Target, the DUF4189 domain-containing protein from Stenotrophomonas maltophilia (residues written without a prefix): MSTGVWQRRWGAIAQDVSPREPGSYRPRGAAVSQKSKRVARSLAVDACRSDGGQKCEVWIAFRDQCVAIADPVGTLAPGATSVVRTAGSEVLARSGATRECREKLGQACEIAYSGCSLP

Starting antibody Fv (heavy chain H: and light chain L:, each numbered sequentially): VH: QVQLKQSGAELVRPGASVKLSCKASGYDFNVHALNWLKKRPGQGLEWIARISPIFNSRYYNENFKDKATLTAEKSSSNVYMQLSSLTSEDSAVYFCARNYVSKEGGPYSGLDVWGTGTTVTVSS VL: DIVMTQSQKFMSTSGGDRVSITCKTSQNRDNRVAWFQQKPGQSPKLLIYSGSKRHTGVSDRFTGSGSGTEFIFTISYAQSEDLADYFCHQRYGPYITFGAGTKLELK

The predicted pose of the binder on its target:
């Protein structure tokens, strides 16, 4: 239970960095609202391995923020990749990730994940 | 304690659909991907599909992609598998099982926690 | 698909003997093979992972060895409680395959 005491809250996203076929799902893991950076990173990597990742590495670590991941939808252009963004609110992280994904890739995108690590 | 609780036995007619459930408890539902597997008498285990609840990511055995559909309900820590257009070939015991996550890191496989199984009987 | 082949469908034991089950893979898996036990009416139970590591609480009578494309599961002193089906298993990314299983029976 949160009691109004200020505590830093960590999150991390990990992903599998193994070579993969274009357009195939890339395994990922996430952890939010953790007391330390180390724990957030470890749990994110664990989740990524559970997702089927062969070589999971931390993609981003963040503190006192929200995160969103946007994936391209449909037929993928060569080199298409997911976009991750952080922001002070989940709404802003989601909209920022979606917009960057659409602008960068020139195709439809949808939110694959969003979460917050807020005090 | 870590548990996967599966829904009860199903007796169904050919052509119908059935939705099986697997409820997780005792661990962080978002950390471990969940698999569904099929076991028929006298045959080995077949992997059907896997779902990662946190990303709603799903991978299917090609032989089951037109048969099975996985979904997750995070609020209740449930994973569901719907089997459609049932035939006698779908009569089996269906297990859910979670991926093992090693504290040592590295590429690992294994299914450390299994549900008790749900028997589906397709009869005319 | 990575095919897992267990060449023997049945094996017999008189009790107290050493039993070995072989699993061959169609592709190199390094050490990424696991072994399961399943007794009638029960869920499978993980015994060996990463080729040779015992899961928590598993008797040291059970051992795994091999790498690459050939893996061996051994019961050093078979007991009546070991009568069960034994399956090898591998995972490549998210995709899982199993051997067809070997049933250990009392002779």
């Amino acid at each position: 239970m949160s009691t109004g005491v200020w505590q830093r809250r960590w999150g991390a996203i990990a992903q599998d960095v193994s070579p993969r076929e274009p357009g195939s799902y890339r395994p990922r893991g996430a952890a939010v609202s953790q007391k330390s950076k180390r724990v957030a990173r470890s749990l994110a990597v664990d989740a990524c391995r559970s997702d089927g990742g062969q070589k999971c590495e931390v993609w981003i670590a963040f503190r006192d923020q929200c995160v969103a991941i946007a994936d391209p939808v449909g037929t993928l252009a060569p080199g298409a990749t997911s976009v991750v963004r952080t922001a002070g609110s989940e709404v802003l992280a989601r909209s920022g990730a979606t917009r960057e994904c659409r602008e960068k890739l020139g195709q439809a995108c949808e939110i694959a994940y969003s979460g917050c690590s807020l005090p | 304690q870590v548990q996967l609780k599966q829904s009860g036995a199903e007796l169904v007619r050919p052509g119908a659909s059935v939705k099986l459930s697997c409820k997780a408890s005792g661990y962080d539902f978002n950390v471990h991907a969940l698999n569904w597997l099929k076991k028929r008498p006298g045959q080995g285990l077949e992997w059907i599909a896997r779902i990662s609840p946190i990303f709603n990511s799903r991978y299917y055995n090609e032989n089951f992609k037109d048969k099975a559909t996985l979904t997750a309900e995070k609020s209740s820590s449930n994973v569901y598998m719907q089997l459609s257009s049932l035939t006698s070939e779908d009569s089996a015991v269906y297990f859910c099982a979670r991926n093992y996550v090693s504290k040592e890191g590295g590429p690992y496989s294994g299914l450390d926690v299994w549900g008790t199984g749900t028997t589906v009987t397709v009869s005319s | 698909d990575i095919v897992m082949t267990q060449s023997q469908k049945f094996m017999s034991t008189s009790g107290g003997d050493r039993v070995s089950i072989t699993c061959k893979t169609s592709q190199n898996r390094d050490n990424r093979v696991a072994w399961f036990q399943q007794k009638p009416g029960q869920s499978p139970k993980l015994l060996i992972y990463s080729g040779s590591k015992r899961h928590t609480g598993v008797s040291d009578r059970f051992t795994g060895s091999g790498s690459g494309t050939e893996f061996i599961f051994t019961i050093s002193y078979a007991q009546s409680e070991d009568l069960a089906d034994y399956f090898c298993h591998q995972r490549y990314g998210p995709y899982i395959t199993f051997g067809a299983g070997t049933k250990l029976e009392l002779k």

All structures and changes in binding described here are computed predictions, not measurements.

## Variant 1

What happens when H:V31F puts an aromatic ring into CDR-H1?

Prediction: H:V31F ranks far worse than the starting design, which remains the parent. H:V31 hydrogen-bonds to target S50 through its backbone, but the variant cannot be placed reliably on the target. Phenylalanine has the same backbone, so its bulk may keep the loop from settling against the helix that carries S50.

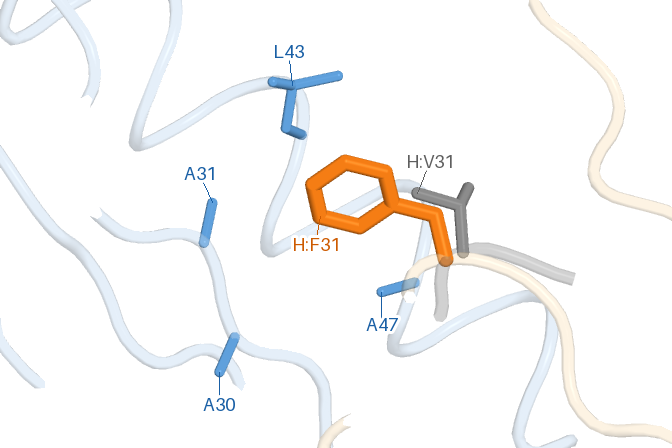
H:V31F, with the old side chain in gray, the new one in orange, and target A30, A31, L43 and A47 in blue. In every panel, a dashed line is a polar contact in that particular model; the discussion ignores those that don't recur across predictions.

## Variant 2

How does H:F55Q/H:V101H/L:Y92S compare with the parent?

Prediction: H:F55Q/H:V101H/L:Y92S is expected to be a weaker binder. In the parent, H:F55 lies against target R28, G29, A30, I69 and Y113, H:V101 meets D46 and S50, and L:Y92 rests on Q54. The variant's binding mode is uncertain. Polar replacements may pack less well at these sites, though no single mutation can be blamed.

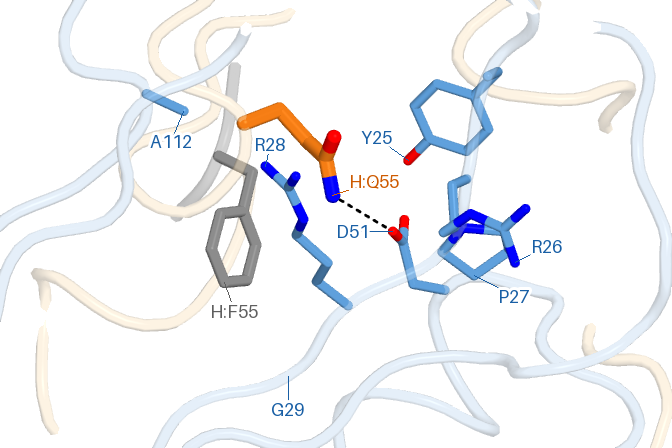
H:F55Q near target Y25, R28, G29 and A112.

## Variant 3

What does H:F55W do in CDR-H2?

Prediction: H:F55W is predicted to be very harmful. H:F55 covers a patch on the target's strands that includes G29, A30, I69 and Y113. Tryptophan is also aromatic, but its double ring may be too large for the space. That is an inference, since no dependable complex emerges.

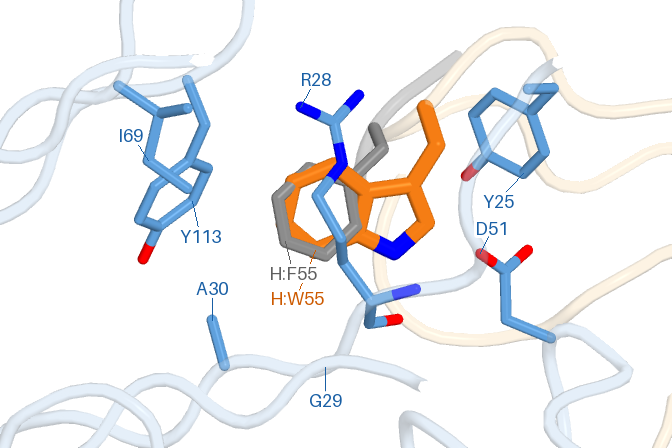
H:F55W with target R28, G29, A30, I69 and Y113.

## Variant 4

Where does H:R50M/H:S52R/L:G93N rank?

Prediction: H:R50M/H:S52R/L:G93N ranks far worse. The parent holds target D51 through a salt bridge from H:R50 and a hydrogen bond from H:S52, while L:G93 only grazes G52 and Q54. The new contacts are uncertain. Methionine cannot form the salt bridge, and an arginine in place of the small serine may lack room to restore it.

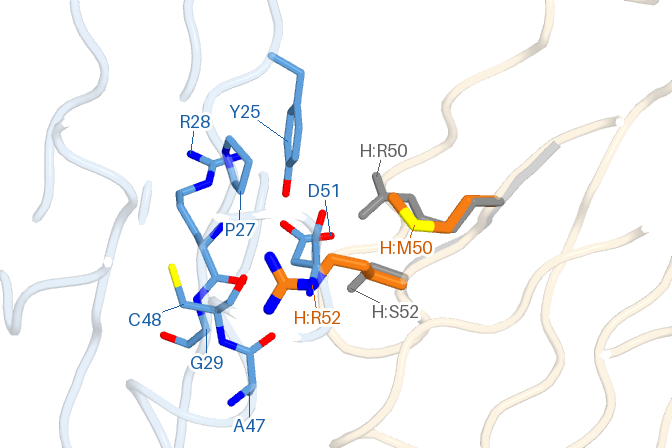
H:S52R and H:R50M, overlaid on the parent's pose, with target Y25, R28, A47 and D51.

## Variant 5

What is the effect of H:F55M/H:N99V/L:Y95L?

Prediction: H:F55M/H:N99V/L:Y95L ranks better and becomes the parent. H:M55 keeps contact with target R28, G29 and Y113, but not A30 or I69. H:V99 still sits against S50, without the asparagine's hydrogen bond to its backbone. Neither L:Y95 nor L:L95 steadily touches the target. Elsewhere, H:Y59 loses its hydrogen bond to Y25 and L:Y92 leaves Q54. These losses do not explain the gain, which belongs to the mutations as a group.

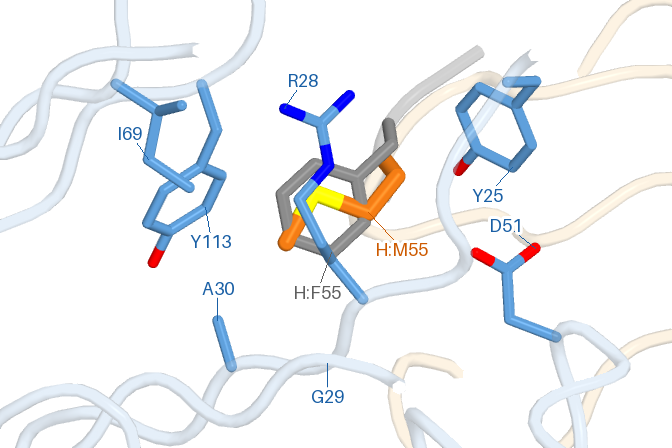
H:F55M beside target R28, G29, A30, I69 and Y113.

## Variant 6

How does H:P107M in CDR-H3 affect the design?

Prediction: H:P107M is predicted to be harmless, ranking about level with the parent, and is not kept. The proline touches target Q54, whereas methionine finds no lasting partner. The H:G106 backbone gains a hydrogen bond to R49 as H:V101 loses contact with D46, so the changes may offset one another.

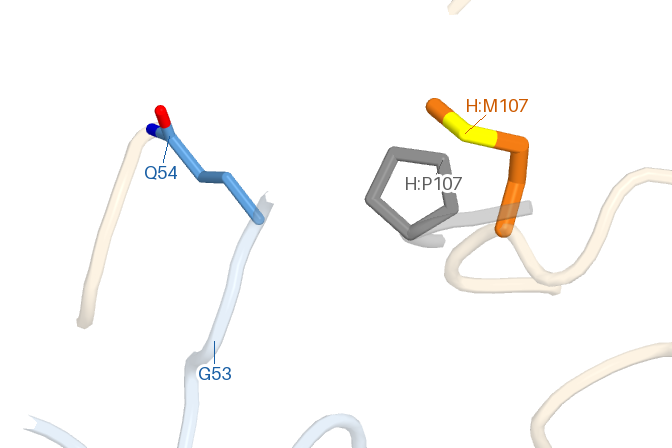
H:P107M with target G53 and Q54.

## Variant 7

What follows from H:V101Y in the same loop?

Prediction: With H:V101Y, the design is predicted to bind much more weakly. H:V101 nestles against D46 and S50, a turn apart on the target helix. The tyrosine variant yields no trustworthy placement, which suggests that a compact side chain fits this helix face better than a long ring.

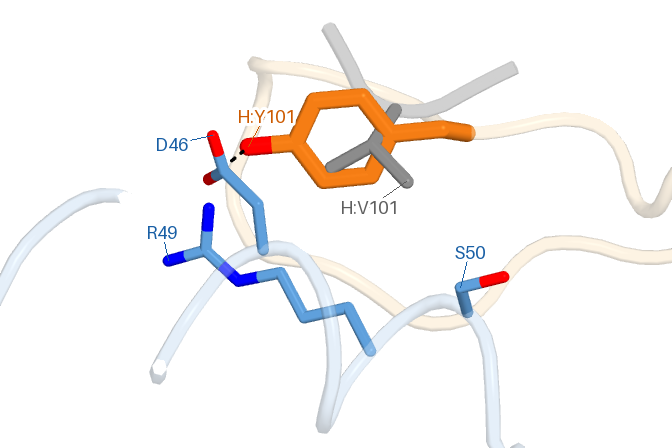
H:V101Y next to target D46, R49 and S50.

## Variant 8

How does the CDR-H1 pair H:V31Y/H:A33H fare?

Prediction: H:V31Y/H:A33H ranks far worse. In the parent, both positions hydrogen-bond to target S50 through their backbones, and H:V31 also touches D46. H:Y31 instead reaches target A31 and L43 and bonds to Q34, while H:H33 bonds to the A47 backbone and contacts S50 and D51. H:M55 gains A30, but both backbone bonds to S50 disappear, as does the bond from H:S52 to D51. The larger side chains seem to win new contacts at the expense of more valuable ones.

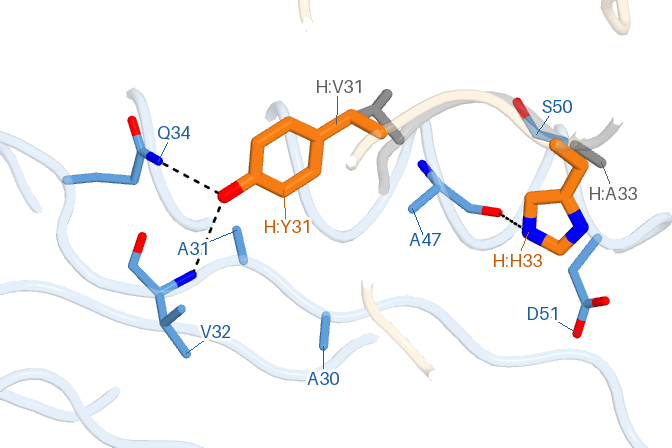
H:V31Y/H:A33H with target A31, Q34, A47, S50 and D51.

## Variant 9

What about H:H32T, between those two positions?

Prediction: H:H32T is predicted to be harmful. Histidine and threonine both only brush target S50, so the contacts do not account for the drop. The histidine may help shape the loop that presents H:V31 and H:A33.

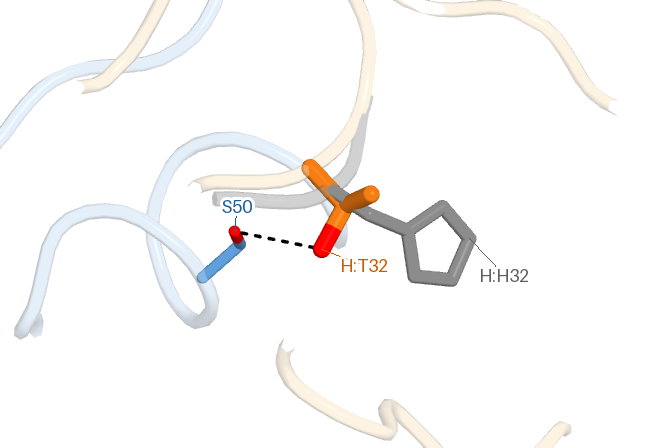
H:H32T and target S50.

## Variant 10

What does H:V31A/H:S57W change?

Prediction: H:V31A/H:S57W is expected to be a much weaker binder. The parent's H:V31 touches target D46, and H:S57 lies against Y25 while hydrogen-bonding to D51. How the variant docks is unresolved. Alanine offers less packing surface, and tryptophan replaces a small hydroxyl-bearing side chain with a bulky ring, so either could contribute.

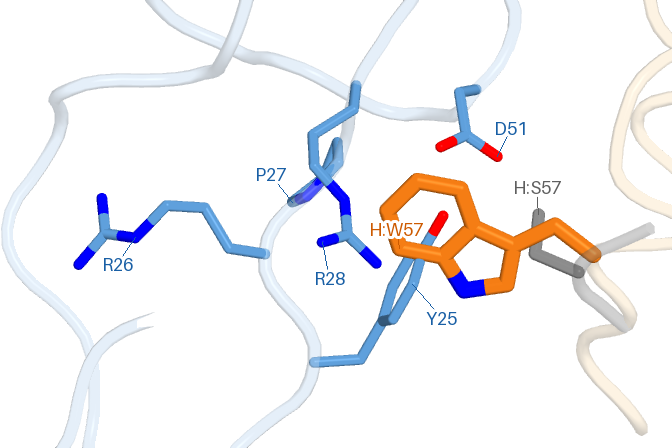
H:S57W, superimposed on the parent's pose, near target Y25, P27, R28 and D51.

## Variant 11

How does H:H32T/H:I54W/H:M55Q rank against the parent?

Prediction: H:H32T/H:I54W/H:M55Q ranks far worse. H:I54 and H:M55 together cover target R28, G29, A30 and Y113, and their replacements cannot be positioned with confidence. H:H32T is already unfavorable alone. Crowding by tryptophan or the polarity of glutamine plausibly adds to the cost.

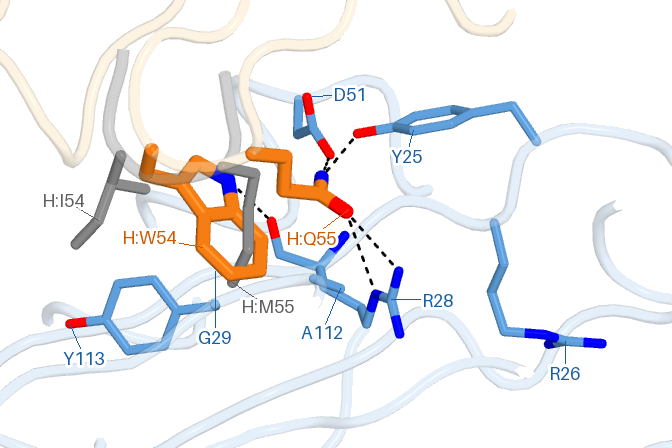
H:I54W and H:M55Q with target R28, G29, A112 and Y113.

## Variant 12

What results from H:S52G/H:V99L/L:G93S?

Prediction: H:S52G/H:V99L/L:G93S is predicted to be very harmful. Glycine lacks the hydroxyl that links H:S52 to target D51, and H:L99 only skims S50, where valine sits snugly. L:S93 gains firmer contact with target G52, but H:R50 loses its salt bridge to D51 and L:R91 its bond to the R49 backbone. Erosion of this polar network is a likely cause, though the mutations' shares are unknown.

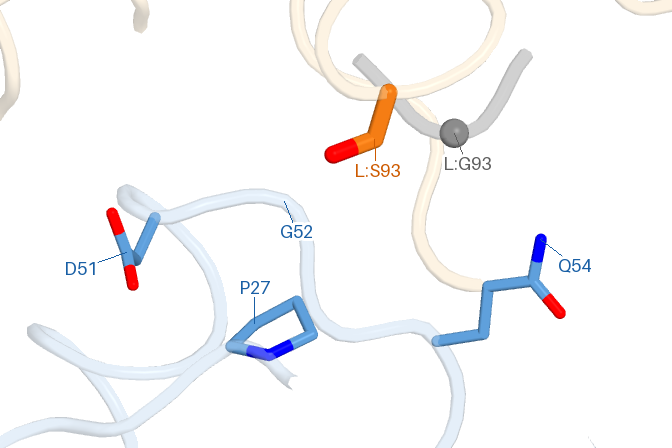
L:G93S near target P27, D51, G52 and Q54.

## Variant 13

How does the design respond to H:V31S/H:S57I/H:Y59N?

Prediction: H:V31S/H:S57I/H:Y59N is predicted to bind far more weakly. In the parent, H:V31 meets target D46, H:S57 bonds to D51, and both H:S57 and H:Y59 lean on Y25. No reliable structure shows the new contacts. Isoleucine has no hydroxyl for D51, and the other replacements probably provide less packing.

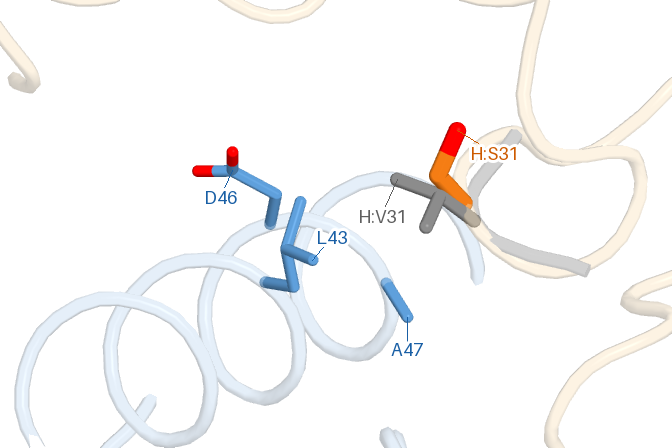
H:V31S, laid over the parent's pose, with target L43, D46 and A47.

## Variant 14

What happens when H:I54V shortens a side chain by one carbon?

Prediction: H:I54V is predicted to be helpful and is carried forward into the new parent. Valine touches target A30 and Y113 just as isoleucine does, so the contacts leave the gain unexplained. The smaller side chain, still branched and nonpolar, may fit with less strain.

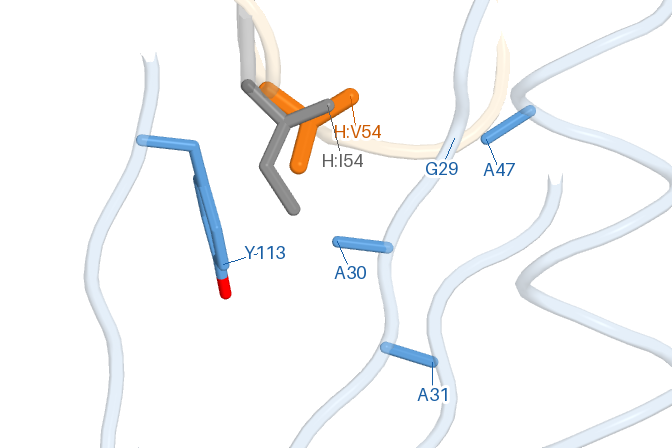
H:I54V beside target G29, A30, A47 and Y113.

## Variant 15

What does H:V99Q do in CDR-H3?

Prediction: H:V99Q ranks worse. Both side chains rest against target S50, and glutamine does not recover the hydrogen bond made by the original asparagine. Burying an amide without a bonding partner may be the cost.

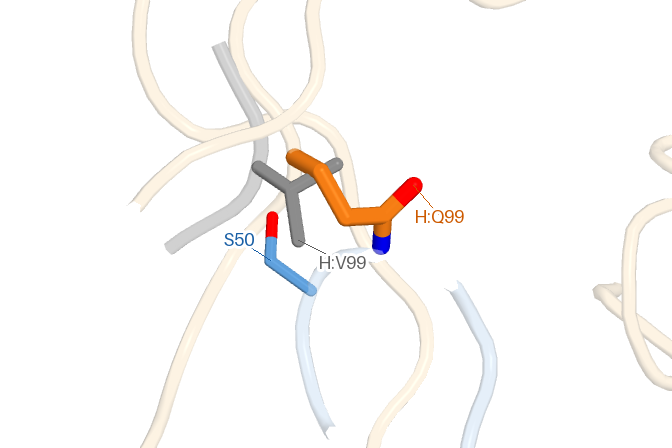
H:V99Q with target S50.

## Variant 16

How does H:L34V/H:R50K compare?

Prediction: H:L34V/H:R50K is predicted to bind much more tightly and becomes the parent. H:K50 keeps the salt bridge to target D51 but trades arginine's other contacts there for packing and a hydrogen bond with Y25. L:R91 gains a bond to the S50 backbone and H:M55 reaches I69, while H:V54 loses Y113. Lysine's smaller charged tip may fit better between Y25 and D51. Neither H:L34 nor H:V34 makes steady target contact, but an indirect effect is possible, so lysine cannot take sole credit.

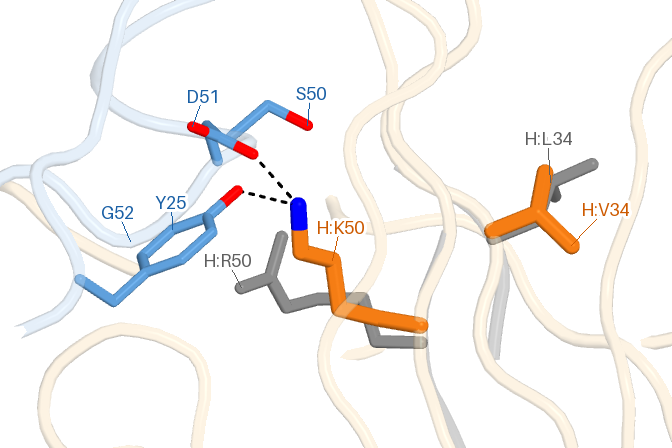
H:L34V/H:R50K with target Y25, S50, D51 and G52.

## Variant 17

What is the effect of H:N30S/L:R32K/L:G93F?

Prediction: H:N30S/L:R32K/L:G93F ranks far worse, and the parent stays. H:S30 and L:K32 give up faint contacts with target A47 and Q54, respectively. Where L:G93 only grazes the target, L:F93 spreads over Y25, P27 and G52, and L:P94 loses Y25. H:V31 gains A47 and L:Y92 regains Q54, while a backbone bond to S50 is lost at H:V31 and gained at H:V99. The interface may shift into a less favorable fit, but the contacts reveal no clear cause.

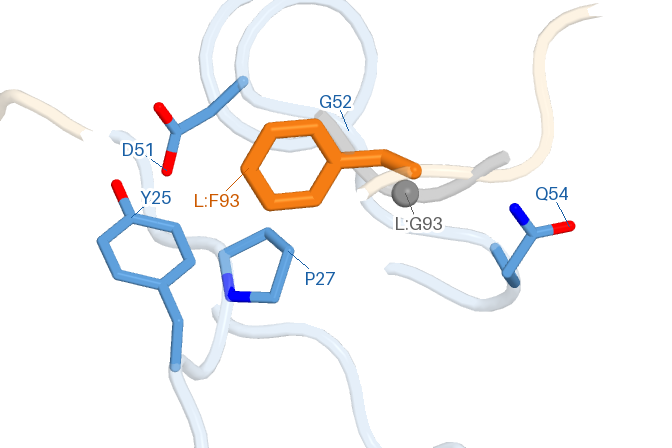
L:G93F near target Y25, P27, G52 and Q54.

## The resulting design

The best design is variant 16, which ranks far better than the start and has a confidently modelled interface. It carries H:L34V/H:R50K/H:I54V/H:F55M/H:N99V/L:Y95L.

Its sequence: VH: QVQLKQSGAELVRPGASVKLSCKASGYDFNVHAVNWLKKRPGQGLEWIAKISPVMNSRYYNENFKDKATLTAEKSSSNVYMQLSSLTSEDSAVYFCARVYVSKEGGPYSGLDVWGTGTTVTVSS VL: DIVMTQSQKFMSTSGGDRVSITCKTSQNRDNRVAWFQQKPGQSPKLLIYSGSKRHTGVSDRFTGSGSGTEFIFTISYAQSEDLADYFCHQRYGPLITFGAGTKLELK

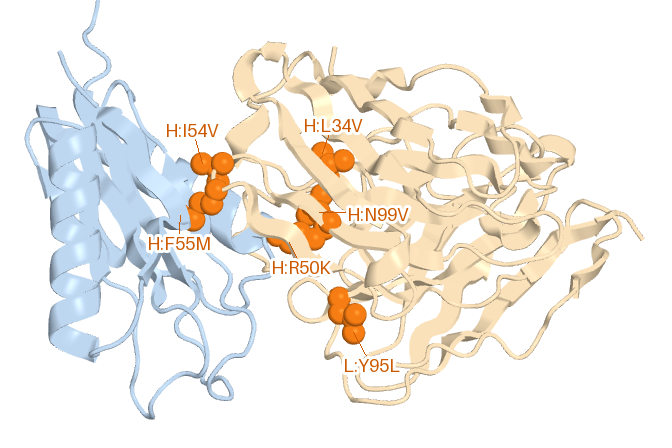
The whole final complex, with the target in pale blue, the binder in pale orange and side chains that differ from the start as orange spheres.

## What this target wants

The predictions favor a polar network around target R49, S50 and D51. D51 takes a positive charge from H:K50 and hydrogen bonds from the small hydroxyl side chains of H:S52 and H:S57. S50 bonds to the backbones of H:V31 and H:A33, and L:R91 holds the backbone of R49 and S50.

Around this network, they favor modestly sized nonpolar side chains: H:V31, H:A33, H:V99 and H:V101 against the helix, H:V54 on A30, and flexible H:M55 across I13, R28, G29, I69 and Y113. Target Y25 is flanked by H:K50, H:Y59 and L:P94.

They argue against enlarging H:31, H:55 or H:101 with bulky rings, placing glutamine at H:99, and replacing H:H32 with threonine. Combinations that remove the salt bridge or serine bonds to D51 also rank poorly. On this target, the predictions favor preserving the fit around S50 and D51 over reaching for extra contacts with larger side chains.